User: My target is AmmeMemoRadiSam system protein A from Glycomycetaceae: MEPNLGPVLTALARSAVATSFGPRPPGAAELLADTPPALAEKAATFVTLEREHALRGCIGTLVALRPLGVDVVRNARLAARDPRLPPVEADEVPGLTVKVAVLTPAEPLAAQDFPALLDALRPGADGLTLKDGDGRRATFLPSVWAAQPDPERFVAALLRKGGWPRRSWAGDLRSAPWPKGLRAERYGTVEYVSAP

My starting nanobody is: QVQLQESGGGLVQPGGSLRLSCAASGFSEFVLYMSWVRQAPGEGREWVSRINVKNGSKYYADSVKGRFTIARDNVKNTLYLLMDSLKSDDTAVYYCARLDAFFSFHNIEQYWGQGTQVTVSS

A model of the two together, with the target as the first chain:
Amino acid sequence: MEPNLGPVLTALARSAVATSFGPRPPGAAELLADTPPALAEKAATFVTLEREHALRGCIGTLVALRPLGVDVVRNARLAARDPRLPPVEADEVPGLTVKVAVLTPAEPLAAQDFPALLDALRPGADGLTLKDGDGRRATFLPSVWAAQPDPERFVAALLRKGGWPRRSWAGDLRSAPWPKGLRAERYGTVEYVSAP
Amino acid sequence: QVQLQESGGGLVQPGGSLRLSCAASGFSEFVLYMSWVRQAPGEGREWVSRINVKNGSKYYADSVKGRFTIARDNVKNTLYLLMDSLKSDDTAVYYCARLDAFFSFHNIEQYWGQGTQVTVSS
Repeated sequence: MEPNLGPVLTALARSAVATSFGPRPPGAAELLADTPPALAEKAATFVTLEREHALRGCIGTLVALRPLGVDVVRNARLAARDPRLPPVEADEVPGLTVKVAVLTPAEPLAAQDFPALLDALRPGADGLTLKDGDGRRATFLPSVWAAQPDPERFVAALLRKGGWPRRSWAGDLRSAPWPKGLRAERYGTVEYVSAP
Repeated sequence: QVQLQESGGGLVQPGGSLRLSCAASGFSEFVLYMSWVRQAPGEGREWVSRINVKNGSKYYADSVKGRFTIARDNVKNTLYLLMDSLKSDDTAVYYCARLDAFFSFHNIEQYWGQGTQVTVSS
């Protein structure tokens, strides 16, 4: 019987941030004591911290390199000190909305042109990562579909975010040139939210 | 492709005023925040002020509240910082920063300007 992990993961993320302000923050092993065995399985996560609907930080992992619980602790602490935003202060932590997204394993999408990619995508369900051999990489989590339900615009925006040439995304995507070496992967997420 | 250029810095006496400008190139429907961040010699970055481009909400660091005002001209795509009652502690390089969010907070990108020097000295 699998326990409800949402409260466990969001409480872990909040605790990881709350305990990070002292001179000797507890390590992940200490924070993970008495947590369910499921947190020991490898997973990739995103942690998002918000306060009063404003972003306070968002850090994530795309490859499942470490146990689920360890990844959440790491990403929560990094999100609280996201260098793109003012750092979270210790007295803010009770007022944070904490979001933890757990990614399913990525799987290749066998597509060598945009019509094939667009036909294979499952709007509303698929997270999409695009990457090439020149170091370009970009991803959209499945939640993006709520804001951009059109697959052509979804993929075009992802190409733009990843820095691919305008000729690949600025016009009719179905007739656009496929960037050299472009590869696609799909994945899913389950997102858990804890309000202040 | 995104370029931010600050101007309006200089030498000013304590109690004086300056207006910084940040000209942004490249349109993006994805702009979420525009910010002023300063760095004094030998110190870390301090987030001075931020405006949420979508809803107009503003943030100010405690050190500048009541003295600084952030504003944005959407037509000119220009960010401003009006600095009044300047103190020697305000001496720093001031950077314009832009945060884009592509549909969600999971997909954010940060861009920085080159900075403009503000020196408050008698």

How does it sit, numbering each chain sequentially?

Advisor: All structures and binding effects here are computed, not measured. The binder's CDR3 makes most of the contacts. Its Phe102, Phe103 and Asn107 gather around target Phe140, while its Phe105 and His106 lie against the target's strands. Binder Tyr33, Trp47, Leu99 and Ile108 meet a target loop running from Arg84 to Pro86. Each mutant is compared with the incumbent, the best design so far.

User: After Y33H, how well does this binder bind?

Advisor: Far less well, the prediction says. In CDR1, Tyr33 hydrogen-bonds to the backbone of target Leu55 and rests against Leu85. The shorter histidine may not bridge them, but this mutant has no reliable pose to inspect.

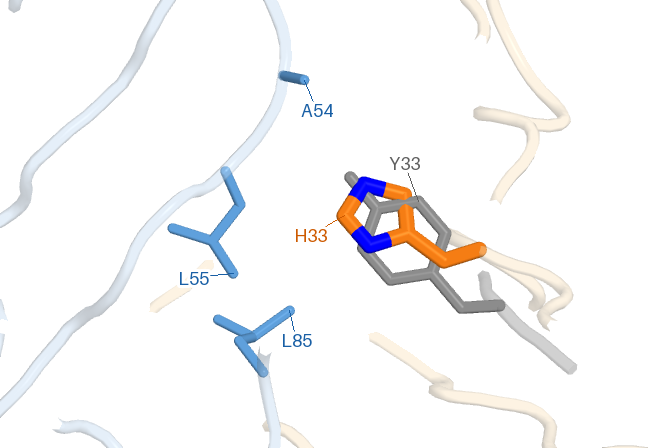
Y33H near target Ala54, Leu55 and Leu85, with the old side chain gray, the new one orange and target residues blue. Dashes in these pictures mark polar contacts in a single prediction; some don't hold up in repeat predictions, and the text doesn't count them.

User: Does F102V do anything to binding at all?

Advisor: Yes, it weakens predicted binding. Phe102 lies against target Phe140 and Lys161, whereas valine meets Val144. The binder shifts: its Phe27 gains contacts, but Tyr33 loses its hydrogen bond and Phe103 leaves target Ala147 and Gln148. The ring may help position CDR3.

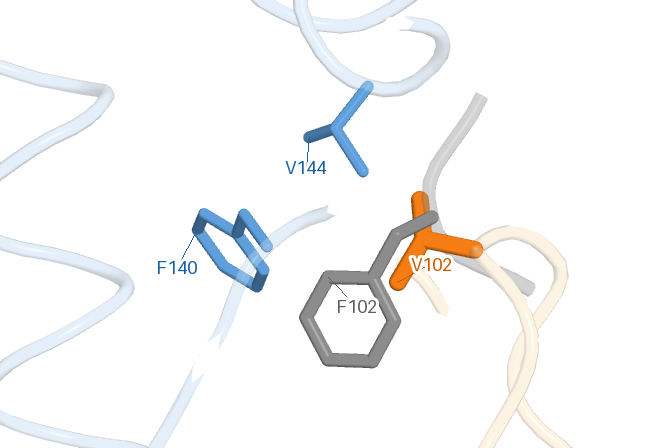
F102V with target Phe140 and Val144, the old binder laid onto the new pose.

User: Should F102M go into the affinity-maturation round?

Advisor: No; it is predicted to undermine binding severely. Methionine is hydrophobic but flexible, and may be a poor substitute for a flat ring against target Phe140 and Lys161. Its own placement is uncertain.

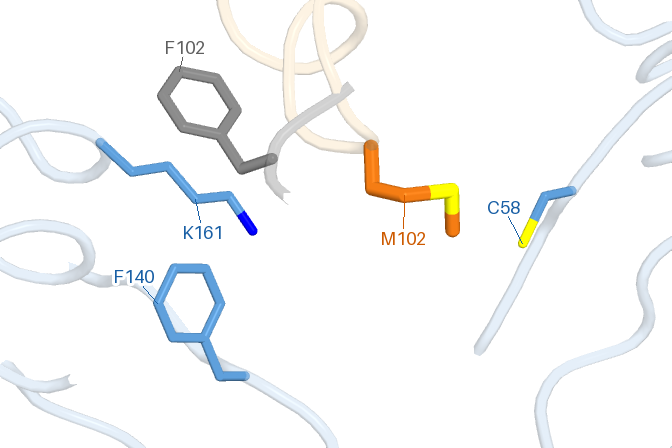
F102M laid onto the earlier pose, with target Cys58, Phe140 and Lys161.

User: Is binding to the target worse or better with F105Y?

Advisor: Better, as modelled, and this mutant becomes the incumbent. Tyrosine keeps the ring's contacts with target Thr48, Glu50 and Leu55 and adds a hydrogen bond to the His53 backbone. Binder Phe27 also settles against target Arg160. The hydroxyl plausibly helps by finding a polar partner at no cost to packing.

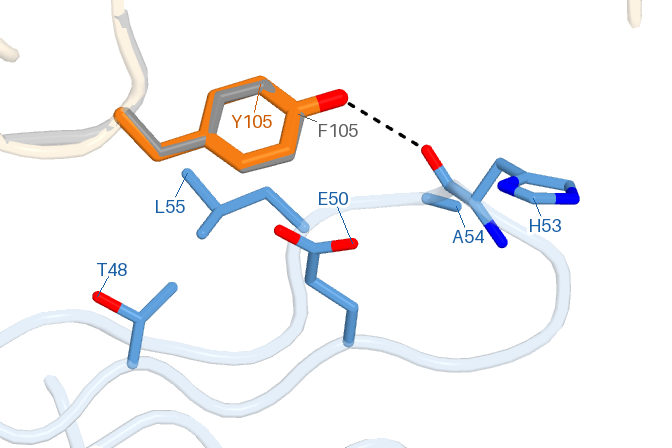
F105Y with target Thr48, Glu50, His53, Ala54 and Leu55.

User: How well does it bind after L99F?

Advisor: Predicted binding is much poorer. Leu99, near the base of CDR3, nestles against target Arg84 and Leu85. A rigid ring may be too bulky there, though no dependable pose emerges to show it.

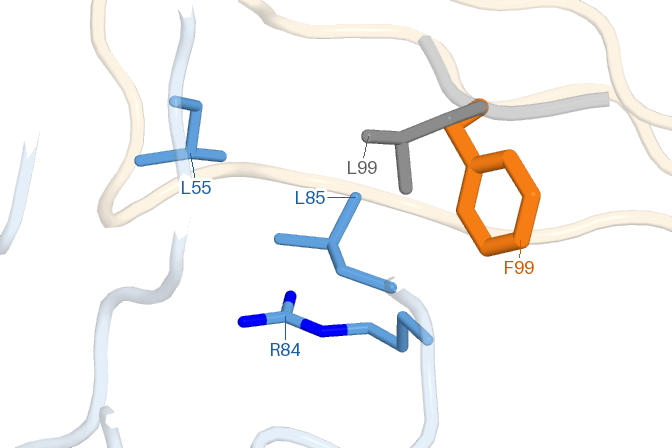
L99F with target Leu55, Arg84 and Leu85.

User: Does K58T do anything to binding?

Advisor: Not really; it is predicted to be about neutral. Neither lysine nor threonine at this CDR2 position touches the target consistently, which probably explains why removing the charge matters little. The incumbent keeps lysine.

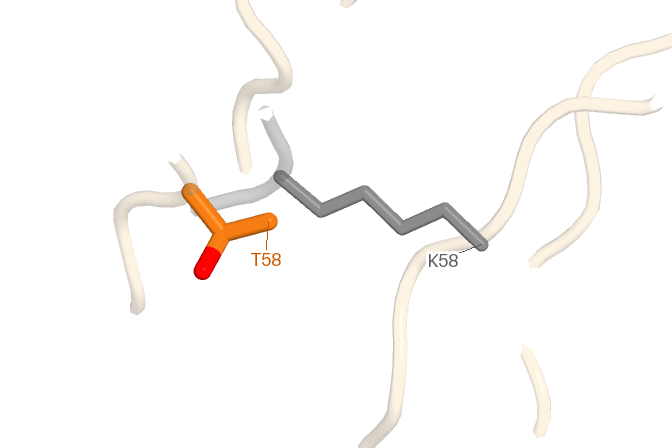
K58T, with no target residue close enough to draw.

User: Should H106D be taken forward?

Advisor: No; computed binding drops sharply. His106 sits against target Phe46, Cys58 and Leu141, a largely nonpolar patch where burying a charged aspartate would probably be costly. The mutant cannot be placed with confidence.

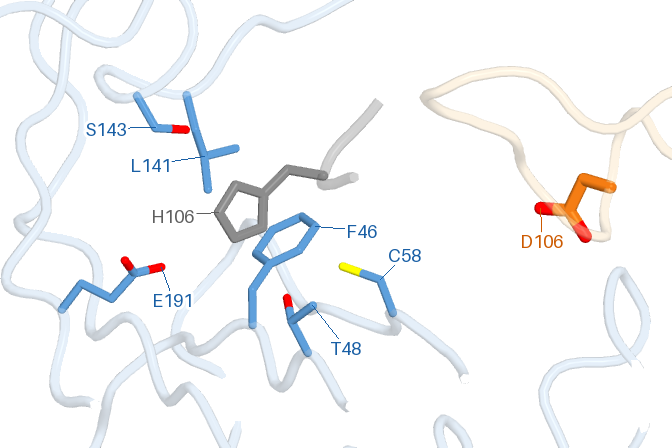
H106D laid onto the earlier pose, with target Phe46, Cys58, Leu141 and Ser143 among those drawn.

User: Is binding worse or better with I108L?

Advisor: Far better in the prediction, so it joins F105Y in the incumbent. Both isomers touch target Leu55 and Arg84, though the backbone hydrogen bond to Arg84 disappears. Binder Tyr105 gains contact with target Cys58 and loses its bond to His53. Leucine branches farther from the backbone and may fit more comfortably, but these contacts do not explain so large a gain.

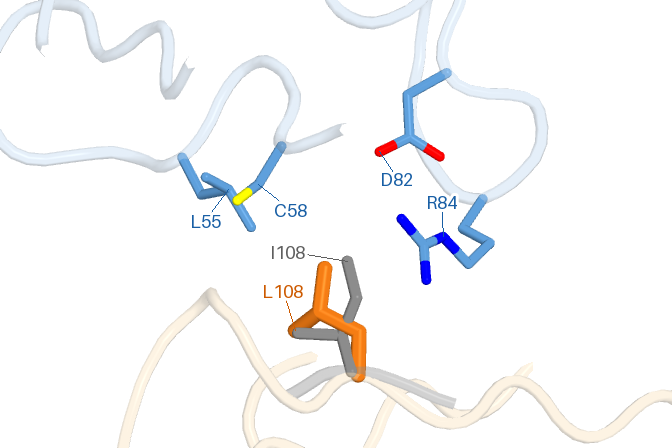
I108L with target Leu55, Cys58, Asp82 and Arg84.

User: After R50W, how well does the nanobody bind?

Advisor: It is expected to bind better, and the incumbent takes this mutation too. In CDR2, Arg50 holds a positive charge near target Arg56. Tryptophan removes that likely repulsion, spreads over target Leu85, Pro86 and Pro87, and hydrogen-bonds to the Pro83 backbone. Binder Trp47 trades target Leu85 and Pro86 for Pro83, while binder Tyr33 picks up Pro86. Proline rings generally pair well with aromatic faces.

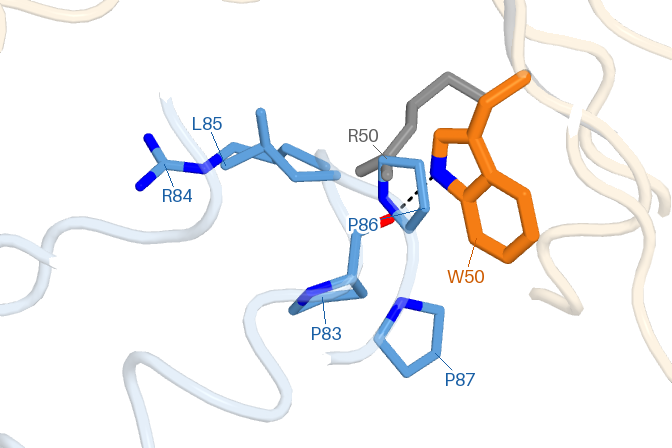
R50W with target Pro83 through Pro87, the old binder laid onto the new pose.

User: Does W50F make any difference?

Advisor: Yes, modelled binding weakens, so tryptophan stays. Phenylalanine reaches only target Pro86 and has no ring NH to donate to Pro83. Binder Tyr33 and Tyr59 also lose touch with Pro86. This suggests that the indole's breadth, its hydrogen bond or both matter.

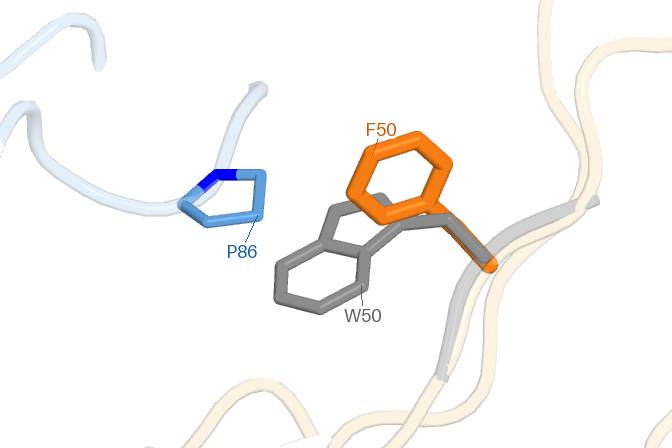
W50F with target Pro86, the old binder laid onto the new pose.

User: On this incumbent, should L99F go into affinity maturation?

Advisor: No; the predicted loss is again large. Leucine still meets target Arg84 and Leu85, and phenylalanine again yields no trustworthy pose. The intervening mutations apparently make no room for it.

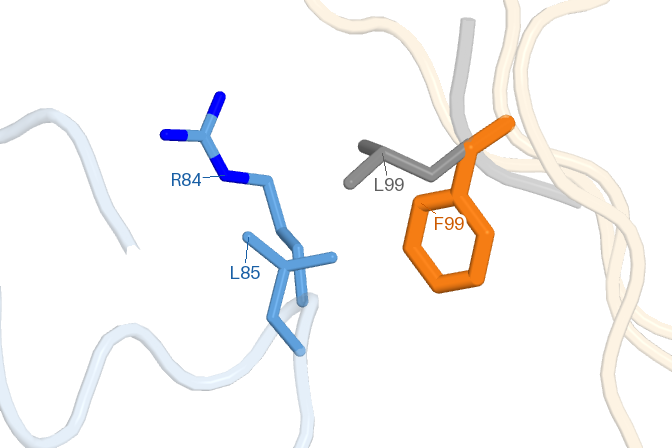
L99F with target Arg84 and Leu85.

User: Is binding worse or better with L108F?

Advisor: Much worse, as computed. The ring keeps leucine's contacts with target Leu55 and Arg84 and adds Cys58, but the binder moves. Its Phe103 leaves target Ala157, and its Ser104 loses both packing and a hydrogen bond with target Ser143. Extra bulk here seems to unseat other parts of CDR3.

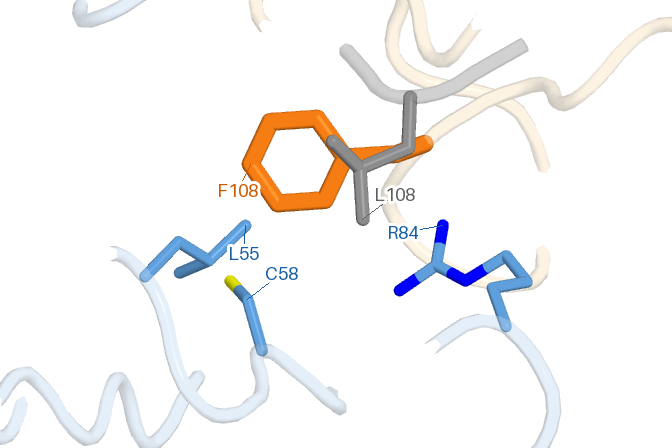
L108F with target Leu55, Cys58 and Arg84.

User: How well does the current incumbent bind after Y33H?

Advisor: Far less well, by prediction. Tyrosine bonds to the backbone of target Leu55 and covers Leu85 and Pro86, whereas histidine only grazes the two leucines. Binder Trp50 also loses its bond to target Pro83 and its contact with Leu85, suggesting that the two aromatic side chains support each other.

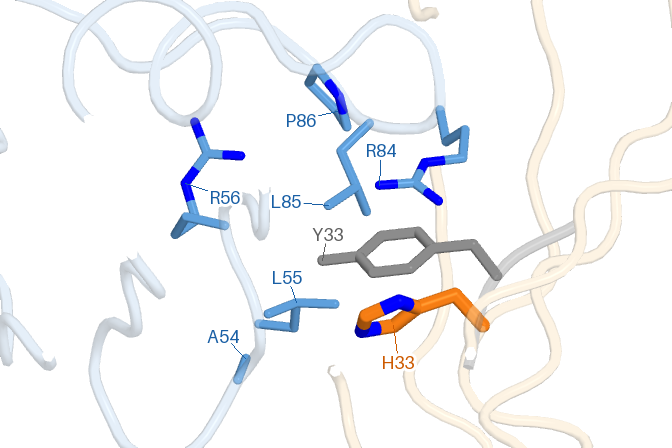
Y33H with target Ala54 through Arg56 and Arg84 through Pro86.

User: Does F103N affect binding at all?

Advisor: Yes, it is predicted to weaken it. Phe103 spans target Phe140, Val144, Ala147, Gln148 and Ala157. The small, polar asparagine retains only Ala147, probably leaving this mostly hydrophobic surface poorly covered.

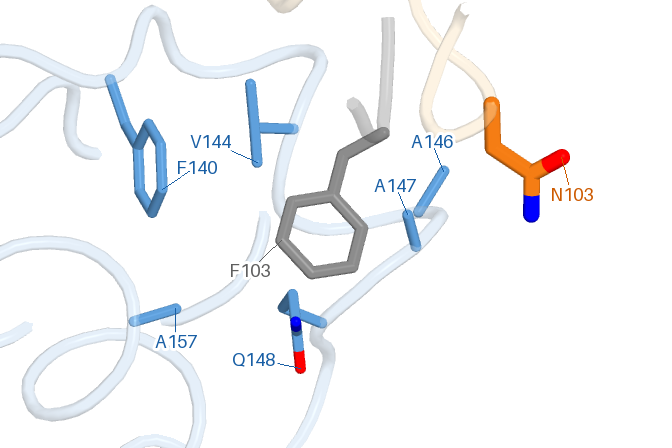
F103N with target Phe140, Val144, Ala146, Ala147, Gln148 and Ala157.

User: Should S104F go into the maturation round?

Advisor: No; it is expected to harm binding badly. In CDR3, Ser104 touches target Ser143 and Val144 and hydrogen-bonds to Ser143. Phenylalanine touches both and reaches Ala146, but forfeits the bond. A small polar side chain seems to suit this helix better than a bulky ring.

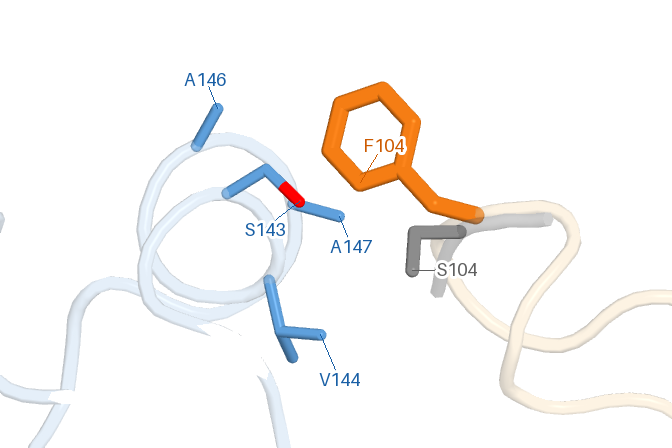
S104F with target Ser143, Val144, Ala146 and Ala147.

User: Is binding worse or better with H106M?

Advisor: Far worse, as modelled. In this incumbent, His106 lies against target Phe46 and Leu141 and hydrogen-bonds to Ser143. Methionine keeps the packing and adds Cys58, but lacks that bond. Binder Tyr33 also loses its hydrogen bond, and binder Ser104 and Asn107 lose some packing. Taken with H106D, this suggests that the site needs both a ring's shape and a polar partner.

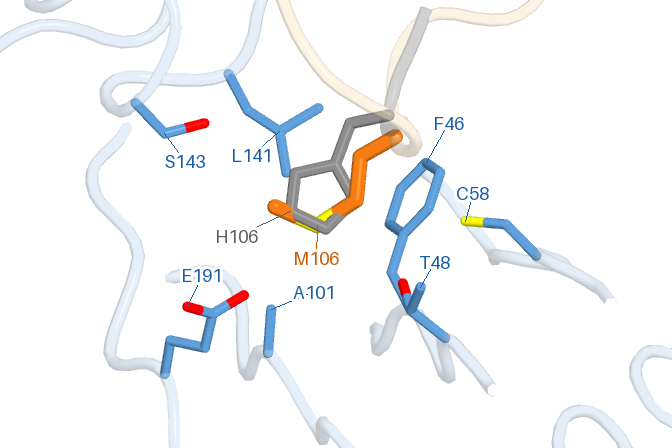
H106M with target Phe46, Cys58, Leu141 and Ser143 among those drawn.

User: Which design ranks highest overall?

Advisor: The F105Y/I108L/R50W mutant, which has a confidently modelled interface and is predicted to bind far better than the start: QVQLQESGGGLVQPGGSLRLSCAASGFSEFVLYMSWVRQAPGEGREWVSWINVKNGSKYYADSVKGRFTIARDNVKNTLYLLMDSLKSDDTAVYYCARLDAFFSYHNLEQYWGQGTQVTVSS

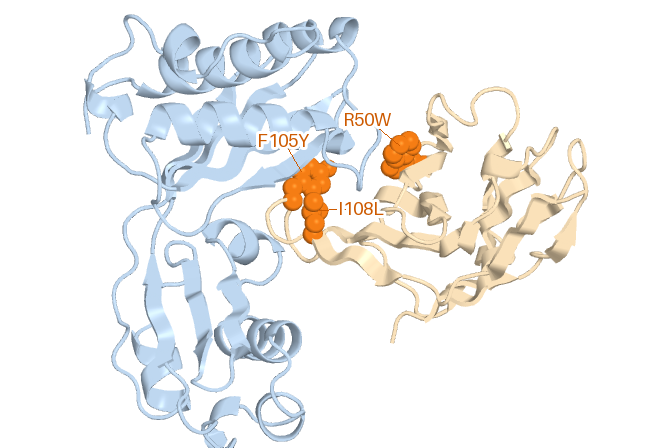
The whole final complex, target pale blue and binder pale orange, with side chains that differ from the start as orange spheres.

User: What does this target want from a binder?

Advisor: The predictions favor aromatic side chains that can also hydrogen-bond, binder Tyr33 and Trp50, around the target's proline-rich loop, and leucines at binder positions 99 and 108 beside target Arg84. Against the strands they favor binder Tyr105 and His106, with His106 and a small Ser104 both bonding to target Ser143. Binder Phe103 suits the hydrophobic patch around target Phe140 and Val144. Phenylalanine is also preferred at binder position 102 in the starting design, although it is not among the final contacts.

They disfavor phenylalanine at binder positions 99, 104 and 108, smaller replacements at 33, 50 and 103, aspartate or methionine at 106, and probably a positive charge near target Arg56. Touching more of the target is not enough when it costs neighboring residues their fit.